A binder at this site must cover exposed hydrophobic side chains while accommodating the charged groups around them. The target is an HTH arsR-type domain-containing protein, and its largely helical site mixes methionines and phenylalanines with acidic and basic residues. The binder is a nanobody (VHH), numbered sequentially along its chain. All structures and outcomes here come from prediction, not from laboratory measurement.

Target sequence: MAFAKTFKALSDPVRRDILILLKDGEKKSAGEISSHFSLTDATISHHLSILKQALLIKQTKEKNYIYYELNISVFEDVMMWFSEFFNKKE

Starting nanobody: QVQLVESGGGLVQPGGSLRLSCAASGFTFSDEVMSWVRQAPGEGFEWVSSISPRGRTRDGDSAKGRFTTSRDDAKNTLYLQMSNLQPEDTGVYYCATILLLKGGGFEYSWGQGTQVTVSS

A model of the two together, with the target as the first chain:
């Protein structure tokens, strides 16, 4: 896994909140995602691009609509990795 | 409110076995990575094992070949089956989880622990 992109993606609290929003397992449009934030659609699209490049979310096209959903396997791998390291820095 | 309550510890002879349990509440247990962590007397914390929502485990050096981590999502319960216990396994065993919370924070939650003592 490319940890540099993952750490960049997780460094922003808005991007972490987007991941929480997607944890219900429902795919959502960028407009639906942005309705949960007081930010422009352009700003939300930028965050989604960063999350997509880190493979933390997936993009799906259905006809003329674009949807996003959590990449559950990647998210699990990231959380599993974090769970190992707290005690090694003792 | 997140609650993690460990049980099943006790006094056991070297070579013996114990099964620890952790009852979880206050979060969606089936969605979260769960971990076992231990602390020997006078030592720091040591990661023992983790298990993902889909049942995949990772084991620390202390657990390899002797301990098996499992989960029962219907009962919101995490388990640690320990075998061939040795005196160096003595310590307090904690159930733990890392949660990503609204607002972008990470919360590390621990139970109170259960004492395991391996002695002749």
């Amino acid at each position: 896994m490319a940890f540099a992109k993952t750490f960049k993606a997780l460094s922003d609290p808005v991007r972490r909140d987007i991941l929480i929003l997607l944890k219900d397992g429902e795919k959502k449009s960028a407009g639906e995602i942005s309705s949960h934030f007081s930010l422009t659609d352009a700003t939300i699209s930028h965050h989604l691009s960063i999350l997509k490049q880190a493979l933390l979310i997936k993009q799906t096209k259905e006809k003329n609509y674009i949807y996003y959903e959590l990449n559950i396997s990647v998210f699990e791998d990231v959380m599993m990795w974090f769970s190992e390291f707290f005690n090694k820095k003792e | 409110q997140v609650q993690l309550v460990e049980s099943g510890g006790g006094l056991v002879q070297p070579g013996g076995s114990l099964r620890l349990s952790c009852a979880a509440s206050g979060f969606t247990f089936s969605d979260e990575v769960m971990s076992w962590v231990r602390q020997a007397p006078g030592e720091g914390f040591e990661w023992v094992s983790s298990i993902s929502p889909r049942g995949r485990t990772r084991d620390g050096d202390s657990a390899k070949g002797r301990f098996t981590t499992s989960r029962d999502d219907a009962k919101n319960t995490l388990y640690l089956q320990m075998s061939n216990l040795q005196p160096e396994d003595t310590g307090v065993y904690y159930c733990a989880t890392i949660l990503l919370l609204k607002g972008g924070g990470f919360e590390y939650s621990w139970g109170q622990g259960t004492q395991v003592t391996v002695s002749s």

In the starting model, CDR1 and CDR2 meet target K23 and the stretch from S73 to E84, while CDR3 reaches target R16, D17, I20, F75, M79 and F86. Each candidate carries nanobody substitutions made on the current lead, initially this starting design, and is compared with it.

Combining R56→H in CDR2 with F106→W in CDR3 is predicted to impair binding. Histidine gives up the arginine's salt bridge to target D77 and only grazes M80, while tryptophan meets the same target residues as phenylalanine, R16 and M79. Either substitution could be responsible, and neither is kept.

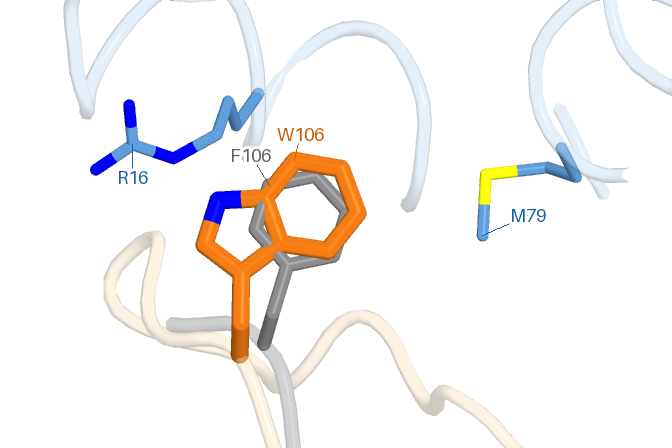
F106→W beside target R16 and M79, with the old side chain gray, the new one orange and target residues blue. Each close-up shows one of several predicted models, with close polar atoms joined by dashes; the text counts only contacts that most of the models share.

Y108→Q in CDR3 leaves predicted binding essentially unchanged. The tyrosine rests against target F86, whereas glutamine hydrogen-bonds to target N87, and binder S50 loses its hydrogen bond to target S83. Gains and losses may roughly cancel. The starting design remains the current lead.

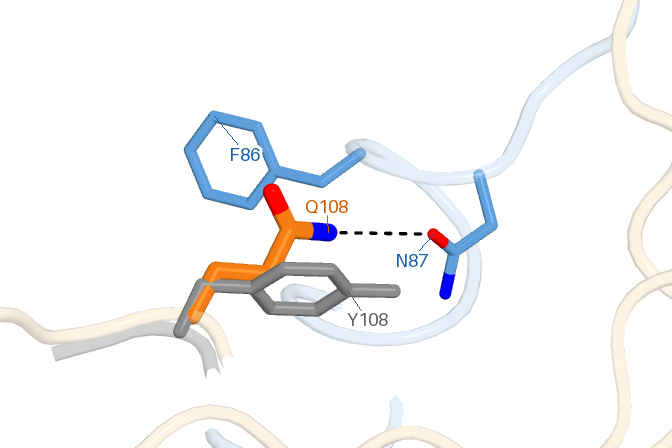
Y108→Q with target F86 and N87.

The CDR3 pair L101→R and Y108→E is predicted to improve binding. Arginine, like leucine, only brushes target D17 and I20. Glutamate preserves the contact with target F86, which binder framework residue V37 now also reaches. These small differences do not clearly explain the gain or assign it to one substitution. Both enter the current lead.

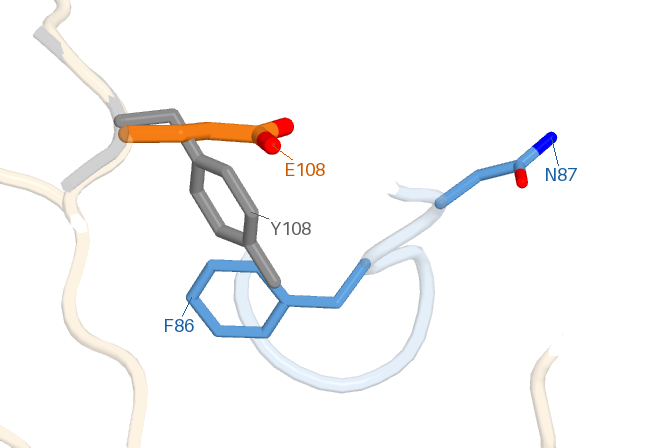
Y108→E with target F86 and N87.

With E32→Q in CDR1 and I98→V in CDR3, predicted binding is impaired. The salt bridge to target K23 becomes a hydrogen bond, and the shorter valine keeps target M79 and F86 but no longer reaches F82. Lost charge pairing and reduced hydrophobic burial are both plausible causes. The pair is discarded.

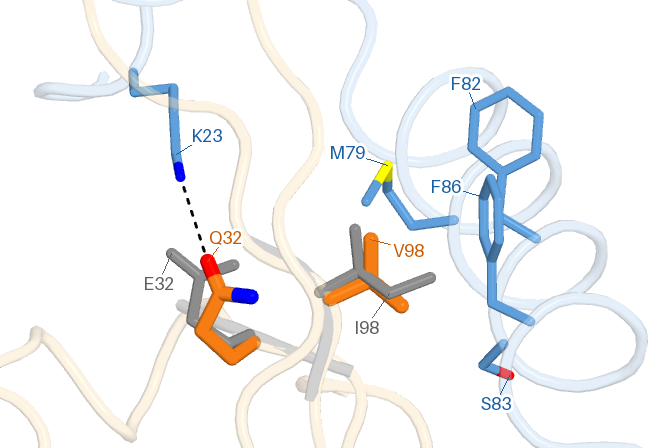
I98→V and E32→Q with target K23, M79, F82, S83 and F86.

S35→D in CDR1 is predicted to impair binding severely and is dropped. Serine lies against target F86; aspartate instead hydrogen-bonds to target S83. Binder V37 shifts from target F86 to N87, and binder S50 loses target M80 and S83. A larger, charged group probably fits poorly beside the phenyl ring and disturbs its neighbors.

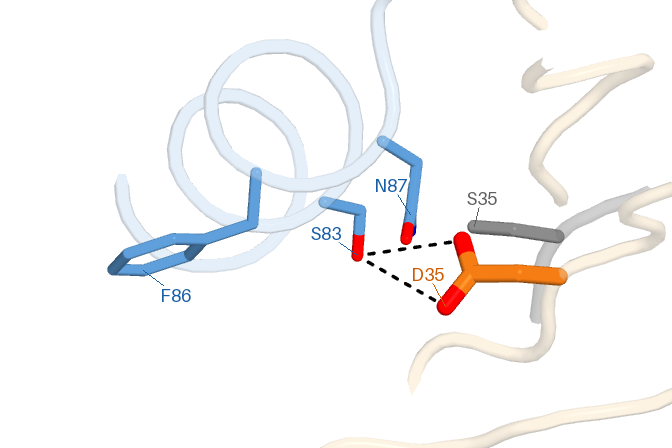
S35→D with target S83, F86 and N87.

Little change in predicted binding follows from D31→S in CDR1 together with R56→M. Position 31 goes from having no persistent contact to grazing target K23. Methionine forfeits the salt bridge to target D77 and just brushes M80. That bridge therefore seems dispensable, unless the serine compensates. The current lead stands.

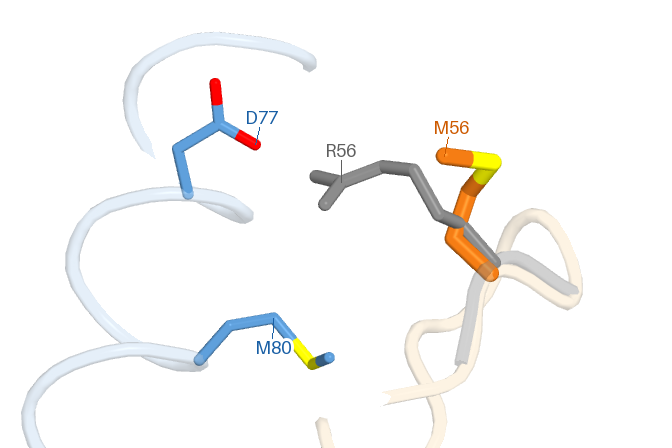
R56→M with target D77 and M80.

A candidate carrying S50→L in CDR2 and G103→A in CDR3 is predicted to impair binding sharply. Leucine contacts target M80, S83 and E84 but cannot make serine's hydrogen bond to S83. Alanine retains the backbone hydrogen bond to target D17. Binder S35, V37 and A96 all lose target F86, suggesting that added bulk displaces the interface, though neither substitution is tested alone. Neither is retained.

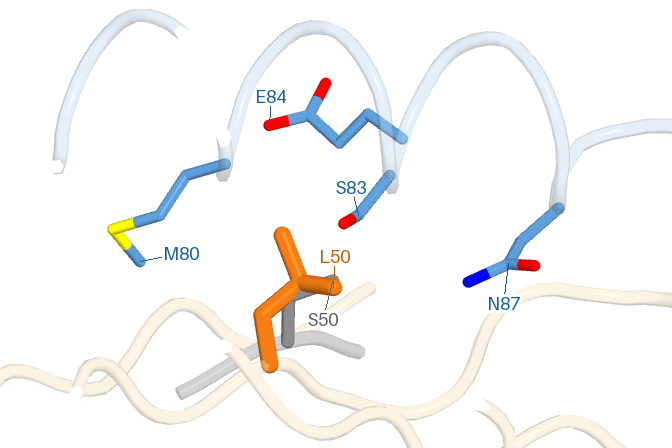
S50→L with target M80, S83, E84 and N87.

The CDR2 substitutions R56→W and R58→F together cause a large predicted impairment of binding. The arginines form salt bridges to target D77 and E84, respectively, and R58 also lies against target M80. Aromatic rings cannot replace that charge pairing, but the variant cannot be placed reliably on the target, so its contacts offer no explanation. It is set aside.

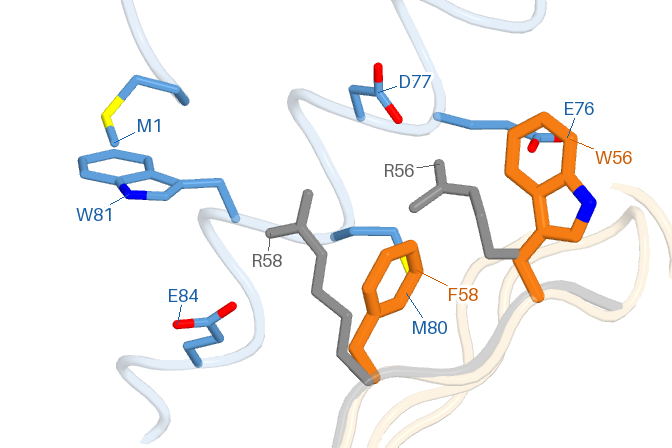
R58→F and R56→W, laid onto the earlier design's pose, with target M1, E76, D77, M80, W81 and E84.

On its own, I98→D is predicted to impair binding. Isoleucine touches target M79, F82 and F86, whereas aspartate keeps only F86. A short carboxylate likely covers too little of this nonpolar patch and is costly to remove from water. Isoleucine stays.

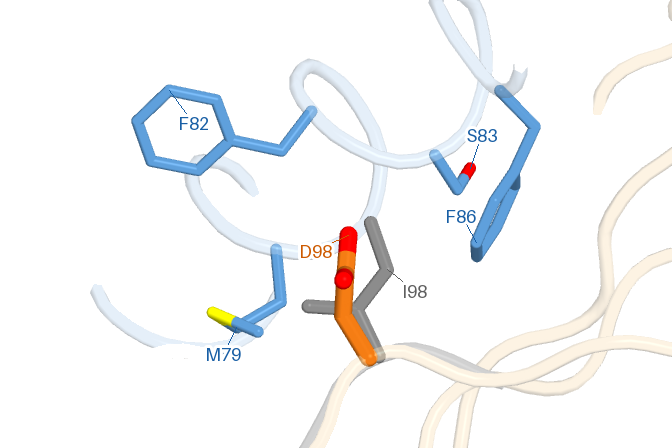
I98→D with target M79, F82, S83 and F86.

Predicted binding improves with R58→K and the CDR3 substitution K102→W. K58 preserves the salt bridge to target E84 but loses M80. Where K102 only skims target D17 and I20, tryptophan settles against both and extends to L21 and F37. This added burial is a likely contributor, although binder S52 and R54 also gain contacts with target E76 and the substitutions are not separated. The candidate becomes the current lead.

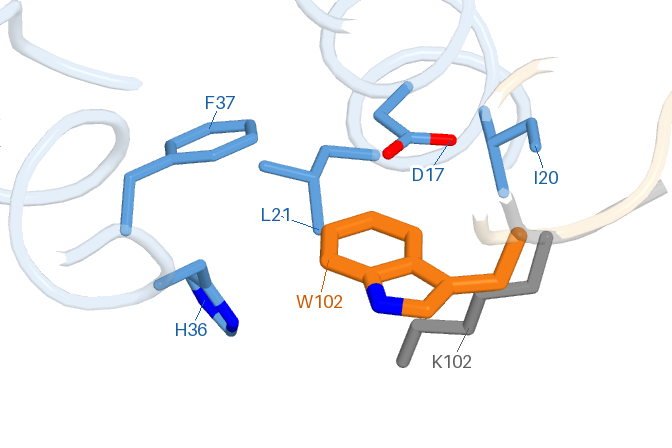
K102→W with target D17, I20, L21, H36 and F37.

I98→V, now paired with E108→M, is predicted to impair binding. Valine loses target M79 and F82, while methionine touches target F86 just as glutamate does. Binder S35 and V37 also lose target F86. The shortened side chain at 98 is a reasonable suspect, though again it is not isolated. Neither substitution is carried forward.

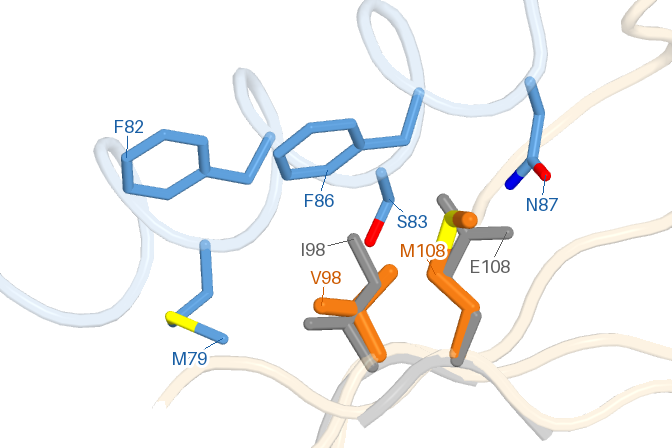
I98→V and E108→M with target M79, F82, S83, F86 and N87.

G105→A in CDR3 makes no appreciable difference to predicted binding. Glycine only skims target R16, and alanine has no lasting contact, so the methyl group apparently has little to gain or obstruct. The current lead keeps glycine.

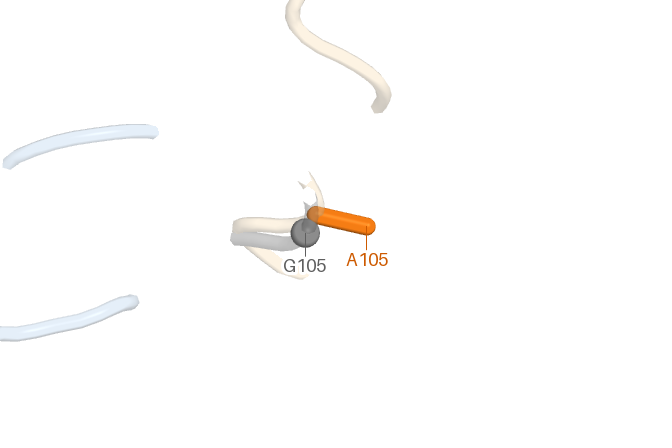
G105→A, with no target residue near enough to be drawn.

For R101→L with W102→D, the prediction is greatly impaired binding. Position 101 remains marginal to target D17 and I20. Aspartate at 102 surrenders the ring's contacts with target D17, I20, L21 and F37 and brings a negative charge close to D17. Binder S50 also loses its hydrogen bond to target S83. Lost burial and repulsion probably combine, though a contribution from leucine cannot be excluded. The pair is rejected.

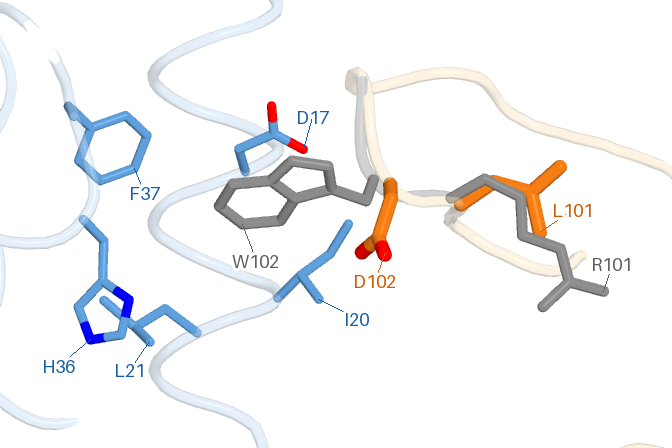
W102→D and R101→L with target D17, I20, L21, H36 and F37.

Introducing R54→H in CDR2 and A96→E in CDR3 is predicted to impair binding. Arginine lies along target I72, S73 and E76, making a salt bridge and a backbone hydrogen bond with E76; histidine offers only a hydrogen bond to E76. Glutamate trades alanine's contact with target F86 for a hydrogen bond to S83, and binder S35 and V37 lose F86 too. Either change could account for the result, and both are dropped.

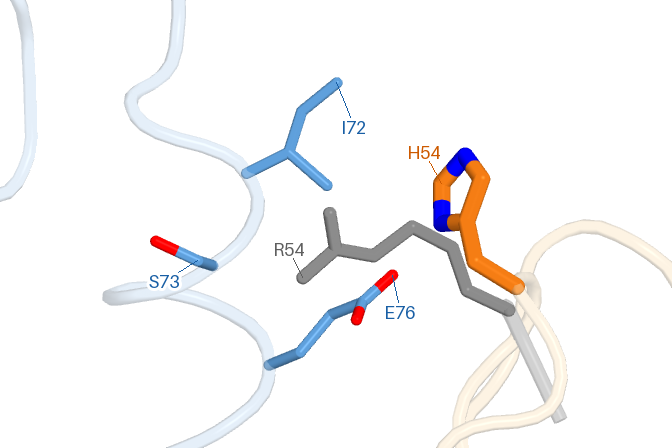
R54→H with target I72, S73 and E76.

The single substitution S35→L also impairs predicted binding. Leucine touches target S83 as well as F86, but binder V37 loses F86. Since both aspartate and leucine fare worse than serine, limited space seems the shared problem, with charge perhaps adding to it for aspartate. Serine is retained.

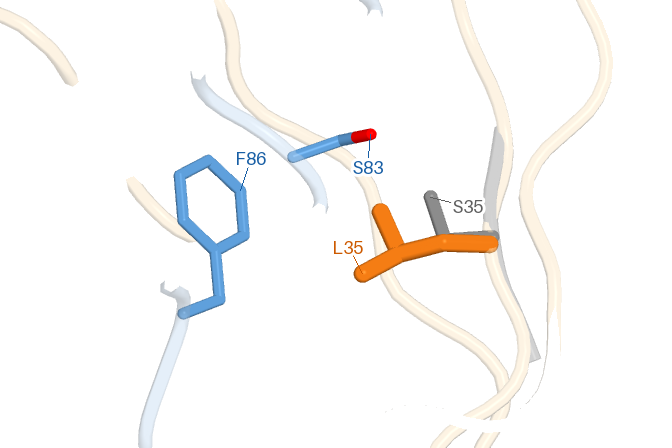
S35→L with target S83 and F86.

I98→W is predicted to improve binding. Tryptophan gives up target M79 but keeps F82 and F86, and it adds hydrogen bonding to the backbone of target F82 and F85. Binder S35 gains a hydrogen bond to the target S83 backbone, while binder K58 reaches target M80 and binder W102 reaches target H36. The indole probably suits this patch by combining a broad nonpolar face with a hydrogen-bond donor, which isoleucine, valine and aspartate lack. It joins the current lead.

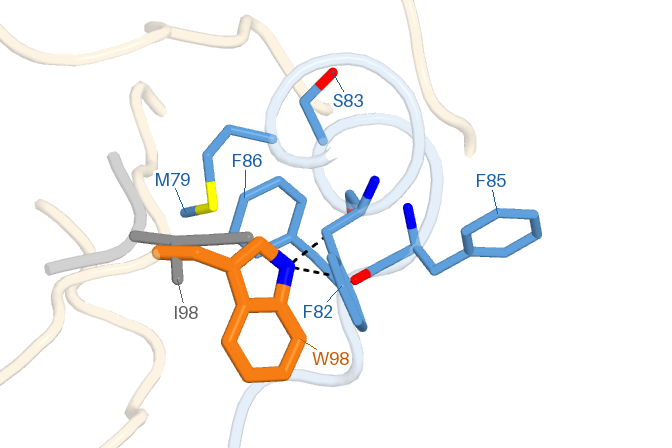
I98→W with target M79, F82, S83, F85 and F86.

Together, W102→R and the CDR3 substitution G104→Y are predicted to impair binding. Arginine forms a salt bridge with target D17 but abandons I20, L21, H36 and F37. Tyrosine loses glycine's backbone hydrogen bonds to target R16 and D17 without finding a stable contact, and binder G103 loses its bond to D17. The new charge pair apparently cannot offset these combined losses, and the current lead is unchanged.

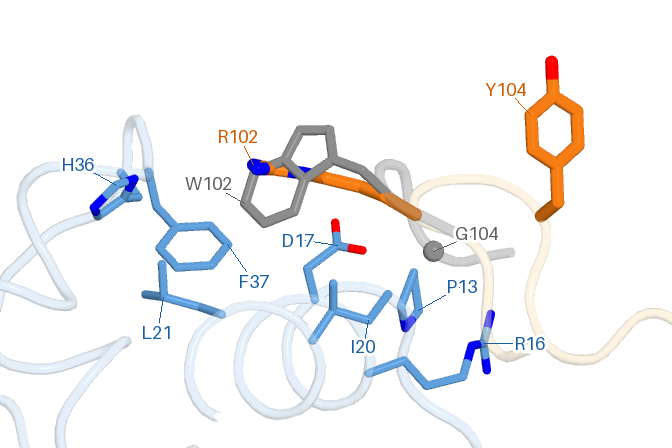
W102→R and G104→Y with target P13, R16, D17, I20, L21, H36 and F37.

The best design overall carries R58→K, I98→W, L101→R, K102→W and Y108→E. It is predicted to bind far better than the starting nanobody, with a confidently modelled interface.

Final nanobody: QVQLVESGGGLVQPGGSLRLSCAASGFTFSDEVMSWVRQAPGEGFEWVSSISPRGRTKDGDSAKGRFTTSRDDAKNTLYLQMSNLQPEDTGVYYCATWLLRWGGGFEESWGQGTQVTVSS

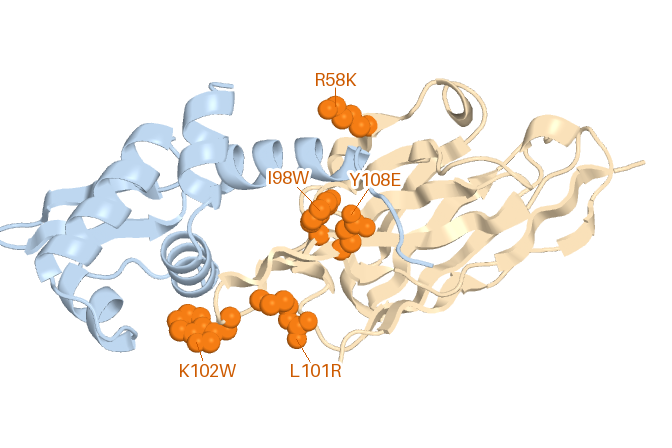
The whole final complex, with the target pale blue, the binder pale orange and side chains that differ from the start as orange spheres.

For this target, the predictions favor tryptophans on two hydrophobic patches: binder 98 against target F82 and F86, and binder 102 against target I20, L21, H36 and F37. The evidence is most direct at 98, since 102 changes only in pairs. Binder V33, L100 and F106 supply further nonpolar cover around target M79, M80 and F75. Around target S83 and F86, the predictions favor a small residue at binder 35 and, less certainly, at 50 and 96. Glycines at 103 and 104 hold the binder backbone against target R16 and D17.

The favored design also matches charges, pairing binder E32 with target K23 and binder K58 with target E84, and it keeps binder R54 beside target E76. Binder positions 31, 56, 105 and 108 appear more tolerant. The predictions disfavor short or charged side chains at 98 and 102, extra bulk or carboxylates at 35 and 96, a large side chain at 104, and replacement of both basic residues at 56 and 58 with aromatic rings.